Mutating a nanobody against ribosomal protein uS19c

The target is the eukaryotic protein uS19c, a component of the small ribosomal subunit.

Target sequence: MSRSVWKGPFVDFGLLRSVVKNQKKPSKDPLKIYSRRSLILPEFVGLEVEIHNGKNFQKLLVKEEMIGHYFGEFAPTRKLFVPKEKKKNKGKK

The binder is a 123-residue nanobody, with this starting sequence: QVKLEESGGGSVQAGGSLRLSCAASGHGFFFLRMGWFRQVPGKEREGVARINLLNGRTWYADSVRDRFTISQDNAKNTVYLQMNSLKLEDTAIYYCTLRAIRESPSNEFLKVWGQGTQVTVSS

The predicted pose of the binder on its target:
């Protein structure tokens, strides 16, 4: 028996528990994800999730291209009130 | 510590069936995926089948699709490979594999290979 061990990027244990629990339920609702900083593992491909962006949930089907990225990358935070153009910091020092 | 216990295997005539099993144990780990690779001596290991323990999705190599079935036991952390319609080309050492992550702040990822189980198909 052989094994490889390495330290990897962050994956929240609450997220992992939610995924396991969701597997056992006859639920059709996407899994809500609050851990924006968790790595997307290969084993997450095919999950339908809703990722919190600080305000709302963004729906996502986890695809193979997303492996190795973080959940937060696919649920950008939105400014509720974006300043008008003339108020951008570009004109100030 | 994580351990893999492999069983099943042996010799069978072409067209016959065998069932492999692999039980994973270990405190403080999330088990993510289990499956089998096989190796003919002198050749590279090749993937045979795997099952995602989080959602039950399976994958099969083209050479075994429709003949092999991987499944998981609701008794936990045990997977089975049902091998039907065995061919001479299926003769190999079959290695159980496990992907896991340690329940700790250290974010340790783990890949474990079993010791291997001989499967021999004769004409």

The site takes in the target's N-terminal strand (Ser2 to Lys7), the loop after it, a helical stretch from Phe13 to Lys24, and the segment from Leu41 to Leu47. The binder's CDR3 runs alongside the strand, while CDR1 and CDR2 face the helix and that later segment. Numbering is sequential along each chain and follows no antibody scheme.

All structures and outcomes here are computed, not measured, and real binding may differ. Each trial makes one mutation in the binder and is compared with the running best, initially the starting design.

Trial 1. Can you tell whether L110G, in CDR3, improves or worsens predicted binding?

Result: It worsens it, in the model. Leu110 rests against target Arg3 and Val5, whereas glycine only grazes the strand. The binder's neighbouring Lys111 and Val112 also lose side contacts with target Trp6 and Met1. Glycine probably leaves this stretch both less covered and more flexible. The starting design remains the running best.

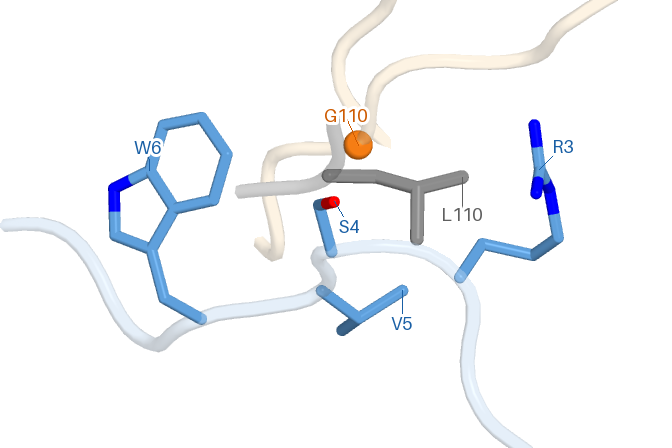
L110G beside target Arg3, Ser4, Val5 and Trp6, with the old side chain in gray, the new in orange and the target's residues in blue. Each close-up shows one of several predicted models, with close polar atoms joined by dashes; the text goes by what most predictions agree on, which may be fewer bonds.

Trial 2. Gain, loss or no change from N55T, in CDR2?

Result: A predicted gain. Asn55 only brushes the target, but threonine settles against target Gln23 and Leu47. Its methyl group plausibly suits the leucine better than a polar amide does. Elsewhere, binder Phe30, Leu32 and Arg99 pick up contacts with target Val20, Leu41 and Pro42, respectively. N55T is carried forward in the running best.

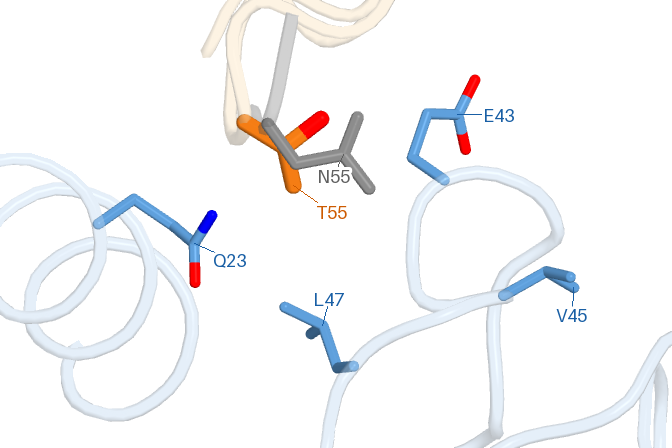
N55T with target Gln23, Glu43, Val45 and Leu47.

Trial 3. Does K111E, in CDR3, impair predicted binding?

Result: Yes, modelled binding is impaired. Both residues make a backbone hydrogen bond with target Ser4, and the glutamate also lies against Trp6. Binder Arg99 loses touch with target Pro42, but the local contacts do not explain the setback. Lys111 stays.

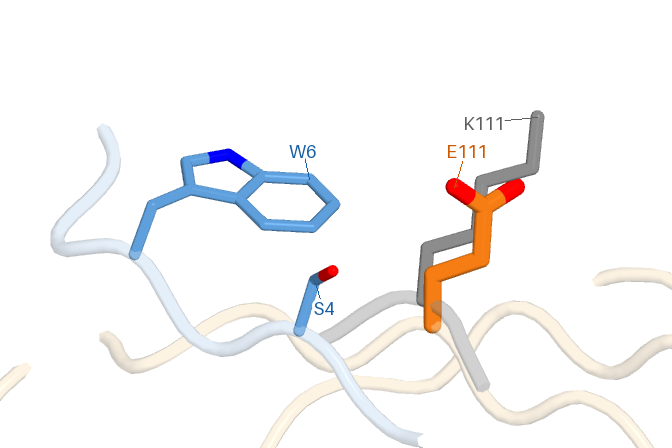
K111E with target Ser4 and Trp6.

Trial 4. Suppose someone swaps in N52S, in CDR2. Is that an upgrade?

Result: Yes, a predicted upgrade. Like asparagine, serine touches target Glu43 and hydrogen-bonds to its backbone. Around it, binder Thr55 trades target Gln23 for Phe44, Arg57 meets Val45 and Ile101 meets Leu16, while the recent contacts with Val20 and Leu41 lapse. The smaller residue may let CDR2 sit more snugly while keeping the same bond. The running best now carries N55T and N52S.

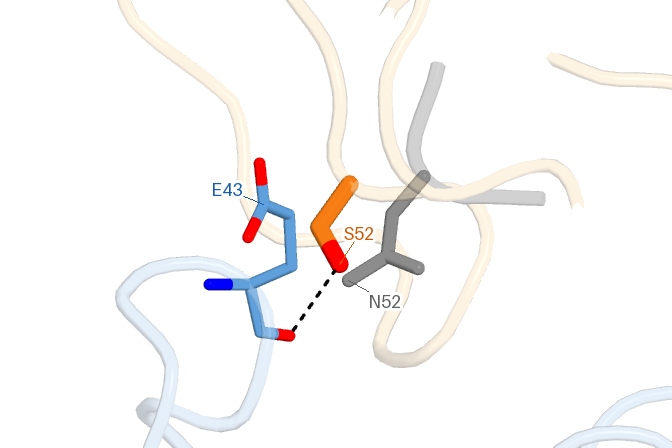
N52S with target Glu43.

Trial 5. What is the expected binding outcome of R102L, in CDR3?

Result: Probably unchanged binding. Arg102 sits near target Arg3, a pairing of like charges. Leucine removes that pairing but only skims target Phe13. The repulsion apparently costs little, or its relief is offset, and the mutation is not kept.

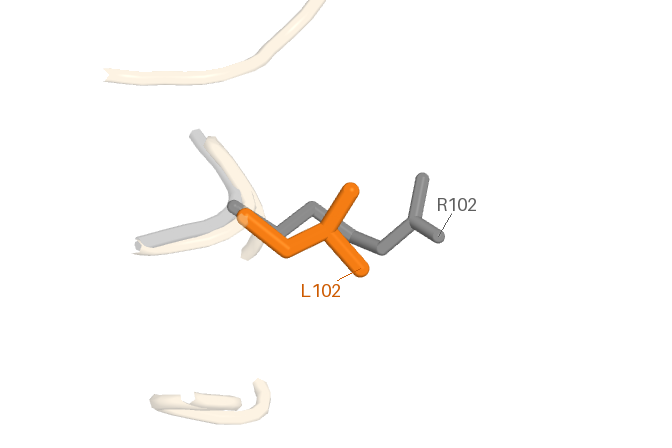
R102L, with no target residue near enough to be drawn.

Trial 6. What happens to predicted binding in the N107Y variant, in CDR3?

Result: It likely goes down. Tyrosine retains Asn107's backbone hydrogen bond with target Gly8, but leaves Pro9 for Phe10, Val11 and Phe13. Binder Glu103 loses its own contact with Phe13, so the ring may be displacing an existing interaction. Reaching more hydrophobic surface is not enough here, and Asn107 stays.

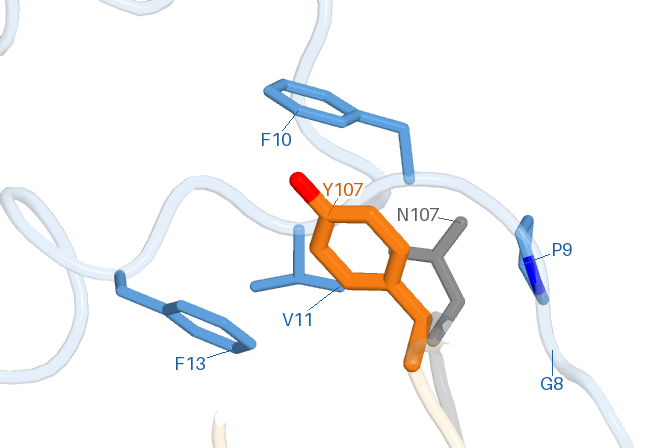
N107Y with target Gly8, Pro9, Phe10, Val11 and Phe13.

Trial 7. Can you tell whether S52H, in CDR2, improves or worsens predicted binding?

Result: It worsens it greatly, in the model. Histidine presses against target Pro42 and Glu43 without serine's hydrogen bond. Binder Arg33 loses its salt bridge to Glu43, and Leu54 and Thr55 come away from target Glu43 and Phe44. The ring seems too bulky for this spot. Ser52 stays.

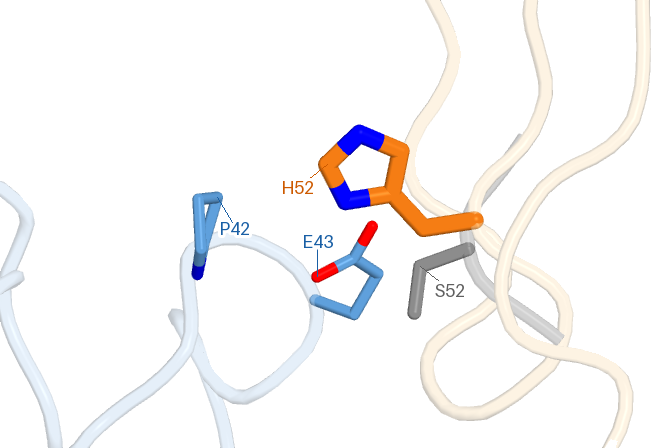
S52H with target Pro42 and Glu43.

Trial 8. Gain, loss or no change from S104R, in CDR3?

Result: No real change is predicted. Arginine lies against target Phe13, which serine hardly reaches, and binder Ser106 gains a hydrogen bond to the backbone of target Val11. However, the salt bridge from binder Glu103 to target Arg17 disappears. These changes may cancel, and the running best is unchanged.

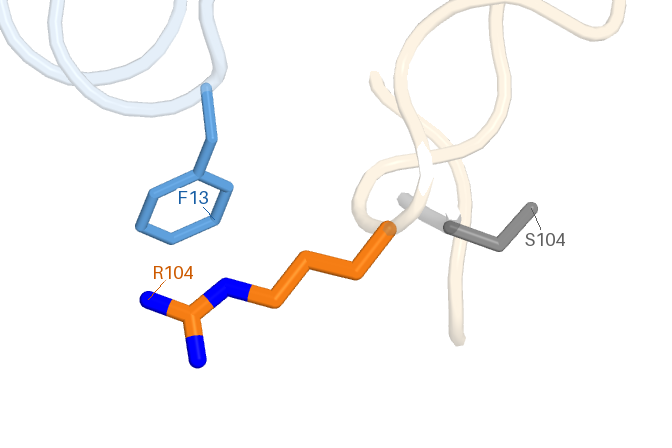
S104R with target Phe13.

Trial 9. Does N107D, in CDR3, impair predicted binding?

Result: Yes, modelled binding is severely impaired. Aspartate keeps the backbone bond with target Gly8 and adds a salt bridge to Lys7, but gives up Pro9. The bridge from binder Glu103 to target Arg17 also breaks. That bridge is lost harmlessly in S104R, so it hardly accounts for so large a drop. A negative charge may be poorly suited to this largely nonpolar loop. Asn107 stays.

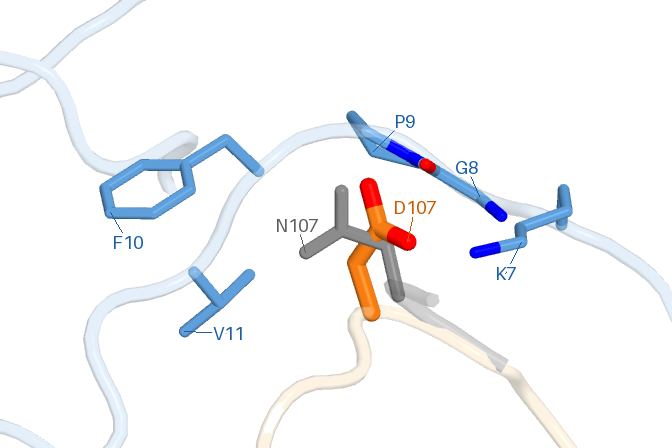
N107D with target Lys7, Gly8, Pro9, Phe10 and Val11.

Trial 10. Suppose someone swaps in S52K, in CDR2. Is that an upgrade?

Result: No, a large predicted downgrade. Lysine touches target Glu43 but forms no salt bridge with it, and hydrogen-bonds to the backbone of Pro42 in place of serine's bond to Glu43. Binder Arg33 and Leu54 both lose hold of Glu43. As with histidine, crowding is the likely cause, despite the complementary charge. The mutation is dropped.

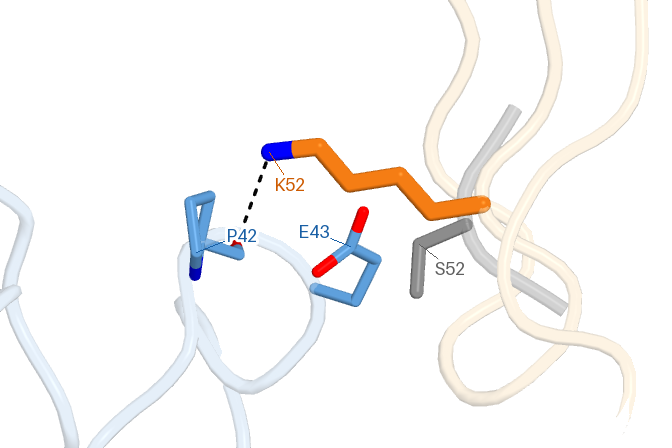
S52K with target Pro42 and Glu43.

Trial 11. What is the expected binding outcome of T55K, in CDR2?

Result: Probably much diminished binding. Lysine still touches target Leu47 but exchanges Phe44 for Gly46. Target Glu43 loses both its hydrogen bond from binder Ser52 and its salt bridge with Arg99. A long, charged side chain seems to unsettle the loop where compact threonine fits. Thr55 stays.

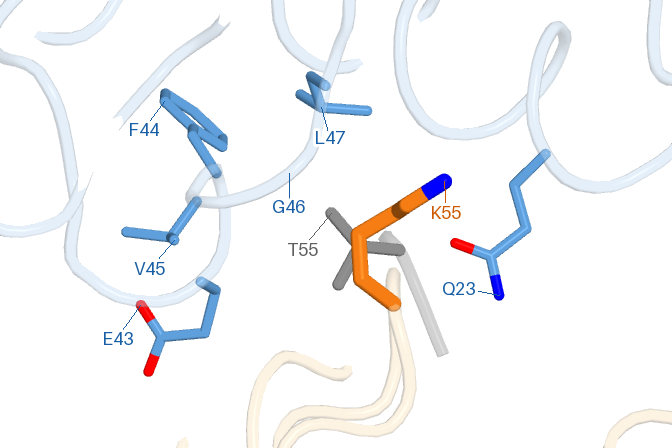
T55K with target Gln23, Glu43, Phe44, Val45, Gly46 and Leu47.

Trial 12. What happens to predicted binding in the F30L variant, in CDR1?

Result: It likely goes down. Phe30 spans Phe13, Leu16 and Arg17 on the target helix. Leucine keeps Leu16 and reaches Val20, but lets go of Phe13 and Arg17. The broad aromatic ring probably covers this face better, and it is retained.

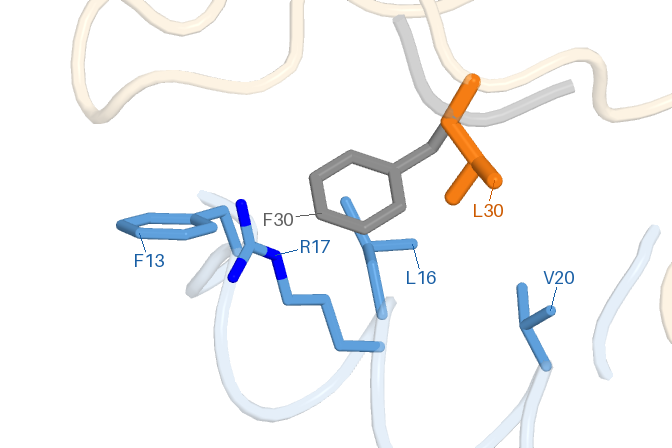
F30L with target Phe13, Leu16, Arg17 and Val20.

Trial 13. Can you tell whether S106D, in CDR3, improves or worsens predicted binding?

Result: Neither; it looks neutral in the model. Serine and aspartate both make only glancing contact with target Lys7, and no salt bridge forms. The position seems too peripheral for the charge to matter. The running best stands.

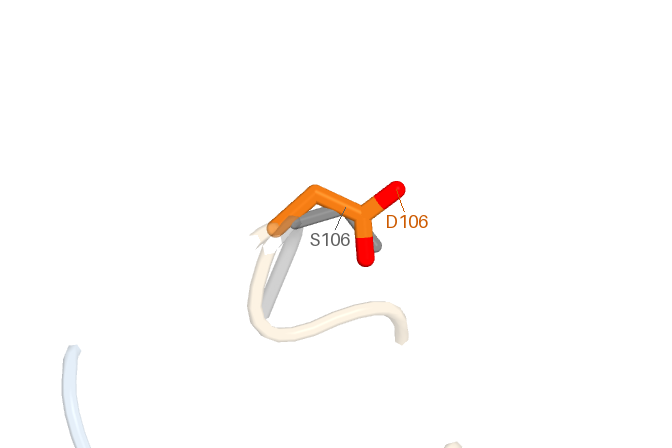
S106D, with no target residue within drawing range.

Trial 14. Gain, loss or no change from E103V, in CDR3?

Result: A predicted loss. Glu103 leans on target Phe13 and pairs with Arg17. Valine, short and uncharged, cannot form the salt bridge and scarcely reaches Phe13. Giving up both interactions probably outweighs the contacts gained elsewhere. Glu103 stays.

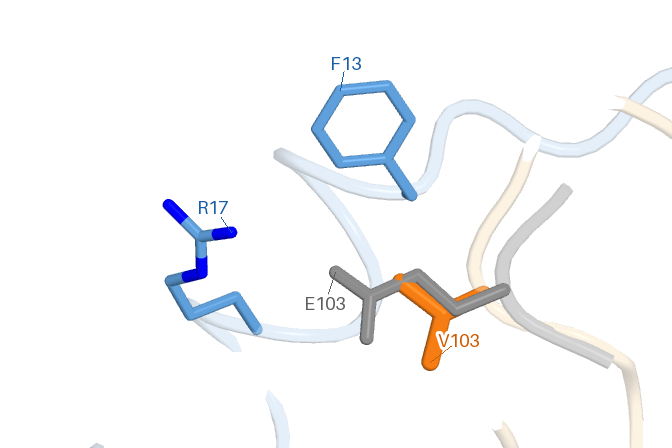
E103V with target Phe13 and Arg17.

Trial 15. Does P105E, in CDR3, impair predicted binding?

Result: Yes, modelled binding is impaired. Proline only brushes target Phe13, and glutamate makes no lasting contact at all. Binder Glu103 also loses its bridge to target Arg17. Proline's rigid ring may help shape the loop, which would give it a role beyond direct contact. It is retained.

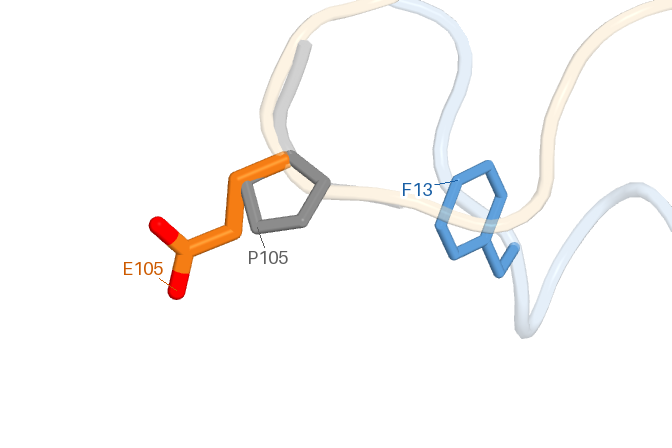
P105E with target Phe13.

Trial 16. Suppose someone swaps in N107R, in CDR3. Is that an upgrade?

Result: No, more of a wash in the prediction. Arginine gives up asparagine's contacts with target Gly8 and Pro9, but lies along Phe10 and Phe13 and hydrogen-bonds to the backbone of Val11. Unlike tyrosine or aspartate, it leaves binder Glu103's contacts intact, which may be why the exchange comes out even. The running best keeps Asn107.

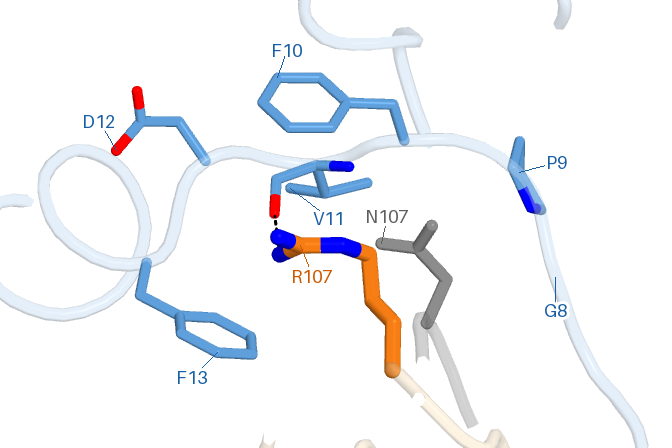
N107R with target Gly8, Pro9, Phe10, Val11, Asp12 and Phe13.

Trial 17. What is the expected binding outcome of R57L, in CDR2?

Result: Probably diminished binding. Arg57 both rests on target Val45 and forms a salt bridge with Glu64. Leucine preserves only the Val45 contact, so the missing charge pair is the likely cost. Arg57 stays.

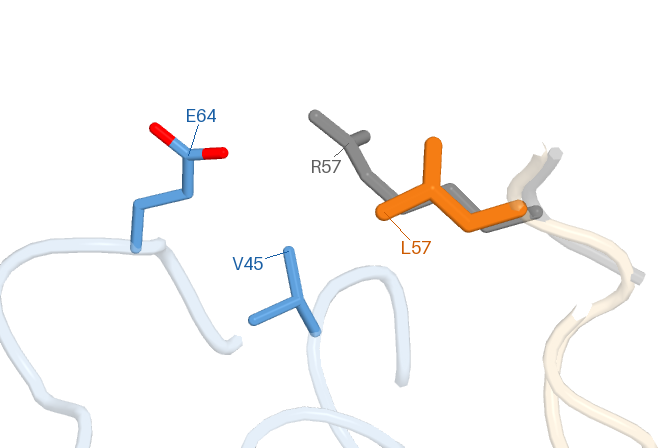
R57L with target Val45 and Glu64.

Trial 18. What happens to predicted binding in the L32F variant, in CDR1?

Result: It likely falls sharply. Both side chains touch target Glu43, but with phenylalanine, binder Arg33 no longer fits closely against that residue, and Ser52 loses both its contact and its hydrogen bond there. The larger ring probably pushes these partners apart. Leu32 stays.

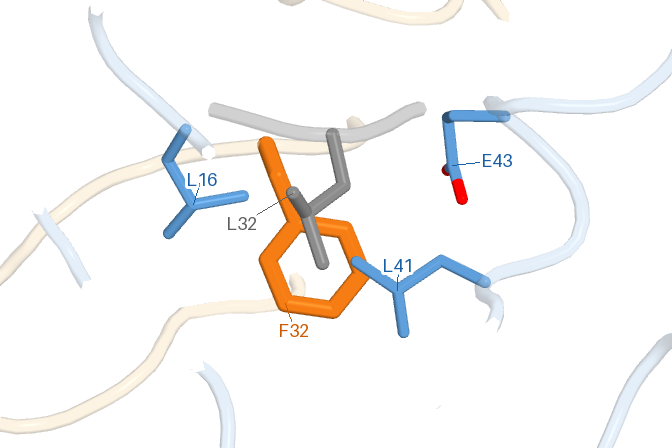
L32F with target Leu16, Leu41 and Glu43.

Trial 19. Can you tell whether S52Q, in CDR2, improves or worsens predicted binding?

Result: It worsens it greatly, in the model. Glutamine touches target Glu43 but lacks serine's hydrogen bond to its backbone. As with histidine, binder Arg33 loses its salt bridge, and Leu54 and Thr55 lose contact with target Glu43 and Phe44. Glutamine is only one methylene longer than the original asparagine, which suggests a strict size limit. Ser52 stays.

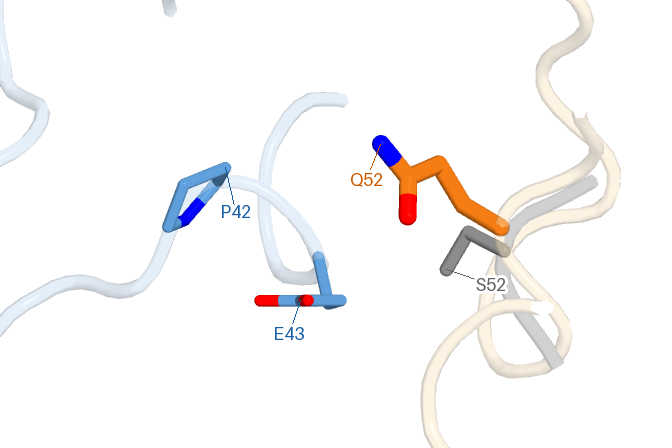
S52Q with target Pro42 and Glu43.

The best design overall carries N55T and N52S. Its modelled interface is confident, and it is predicted to bind far better than the starting design.

Final sequence: QVKLEESGGGSVQAGGSLRLSCAASGHGFFFLRMGWFRQVPGKEREGVARISLLTGRTWYADSVRDRFTISQDNAKNTVYLQMNSLKLEDTAIYYCTLRAIRESPSNEFLKVWGQGTQVTVSS

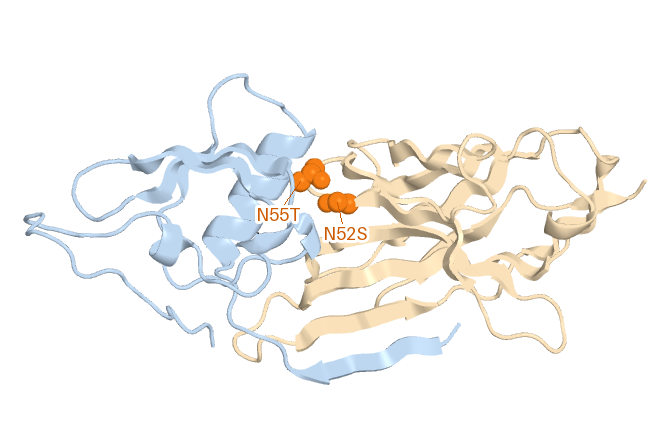
The whole final complex, with the target in pale blue, the binder in pale orange and the side chains that differ from the start as orange spheres.

Above all, the predictions favor an undisturbed fit around target Glu43. On the binder, that means Arg33 and Arg99 for salt bridges, leucines at 32 and 54, and a small hydrogen-bonding residue at 52, serine being the best tried. Next to these, they favor compact threonine at 55 against target Phe44 and Leu47, and arginine at 57 to reach target Glu64. Larger side chains at 32, 52 and 55 are the main thing to avoid.

Against the target helix, the predictions favor aromatic Phe30 and a glutamate at 103 that meets both Phe13 and Arg17, with Pro105 kept nearby. Along the target's N-terminal strand and loop, the model pairs the backbones of binder Asn107, Phe109, Lys111 and Trp113 with Gly8, Trp6, Ser4 and Ser2. Here it prefers leucine to glycine at 110, lysine to glutamate at 111, and asparagine or arginine to tyrosine or, especially, aspartate at 107. Binder positions 102, 104 and 106 each tolerate the one substitution tried, with no predicted gain.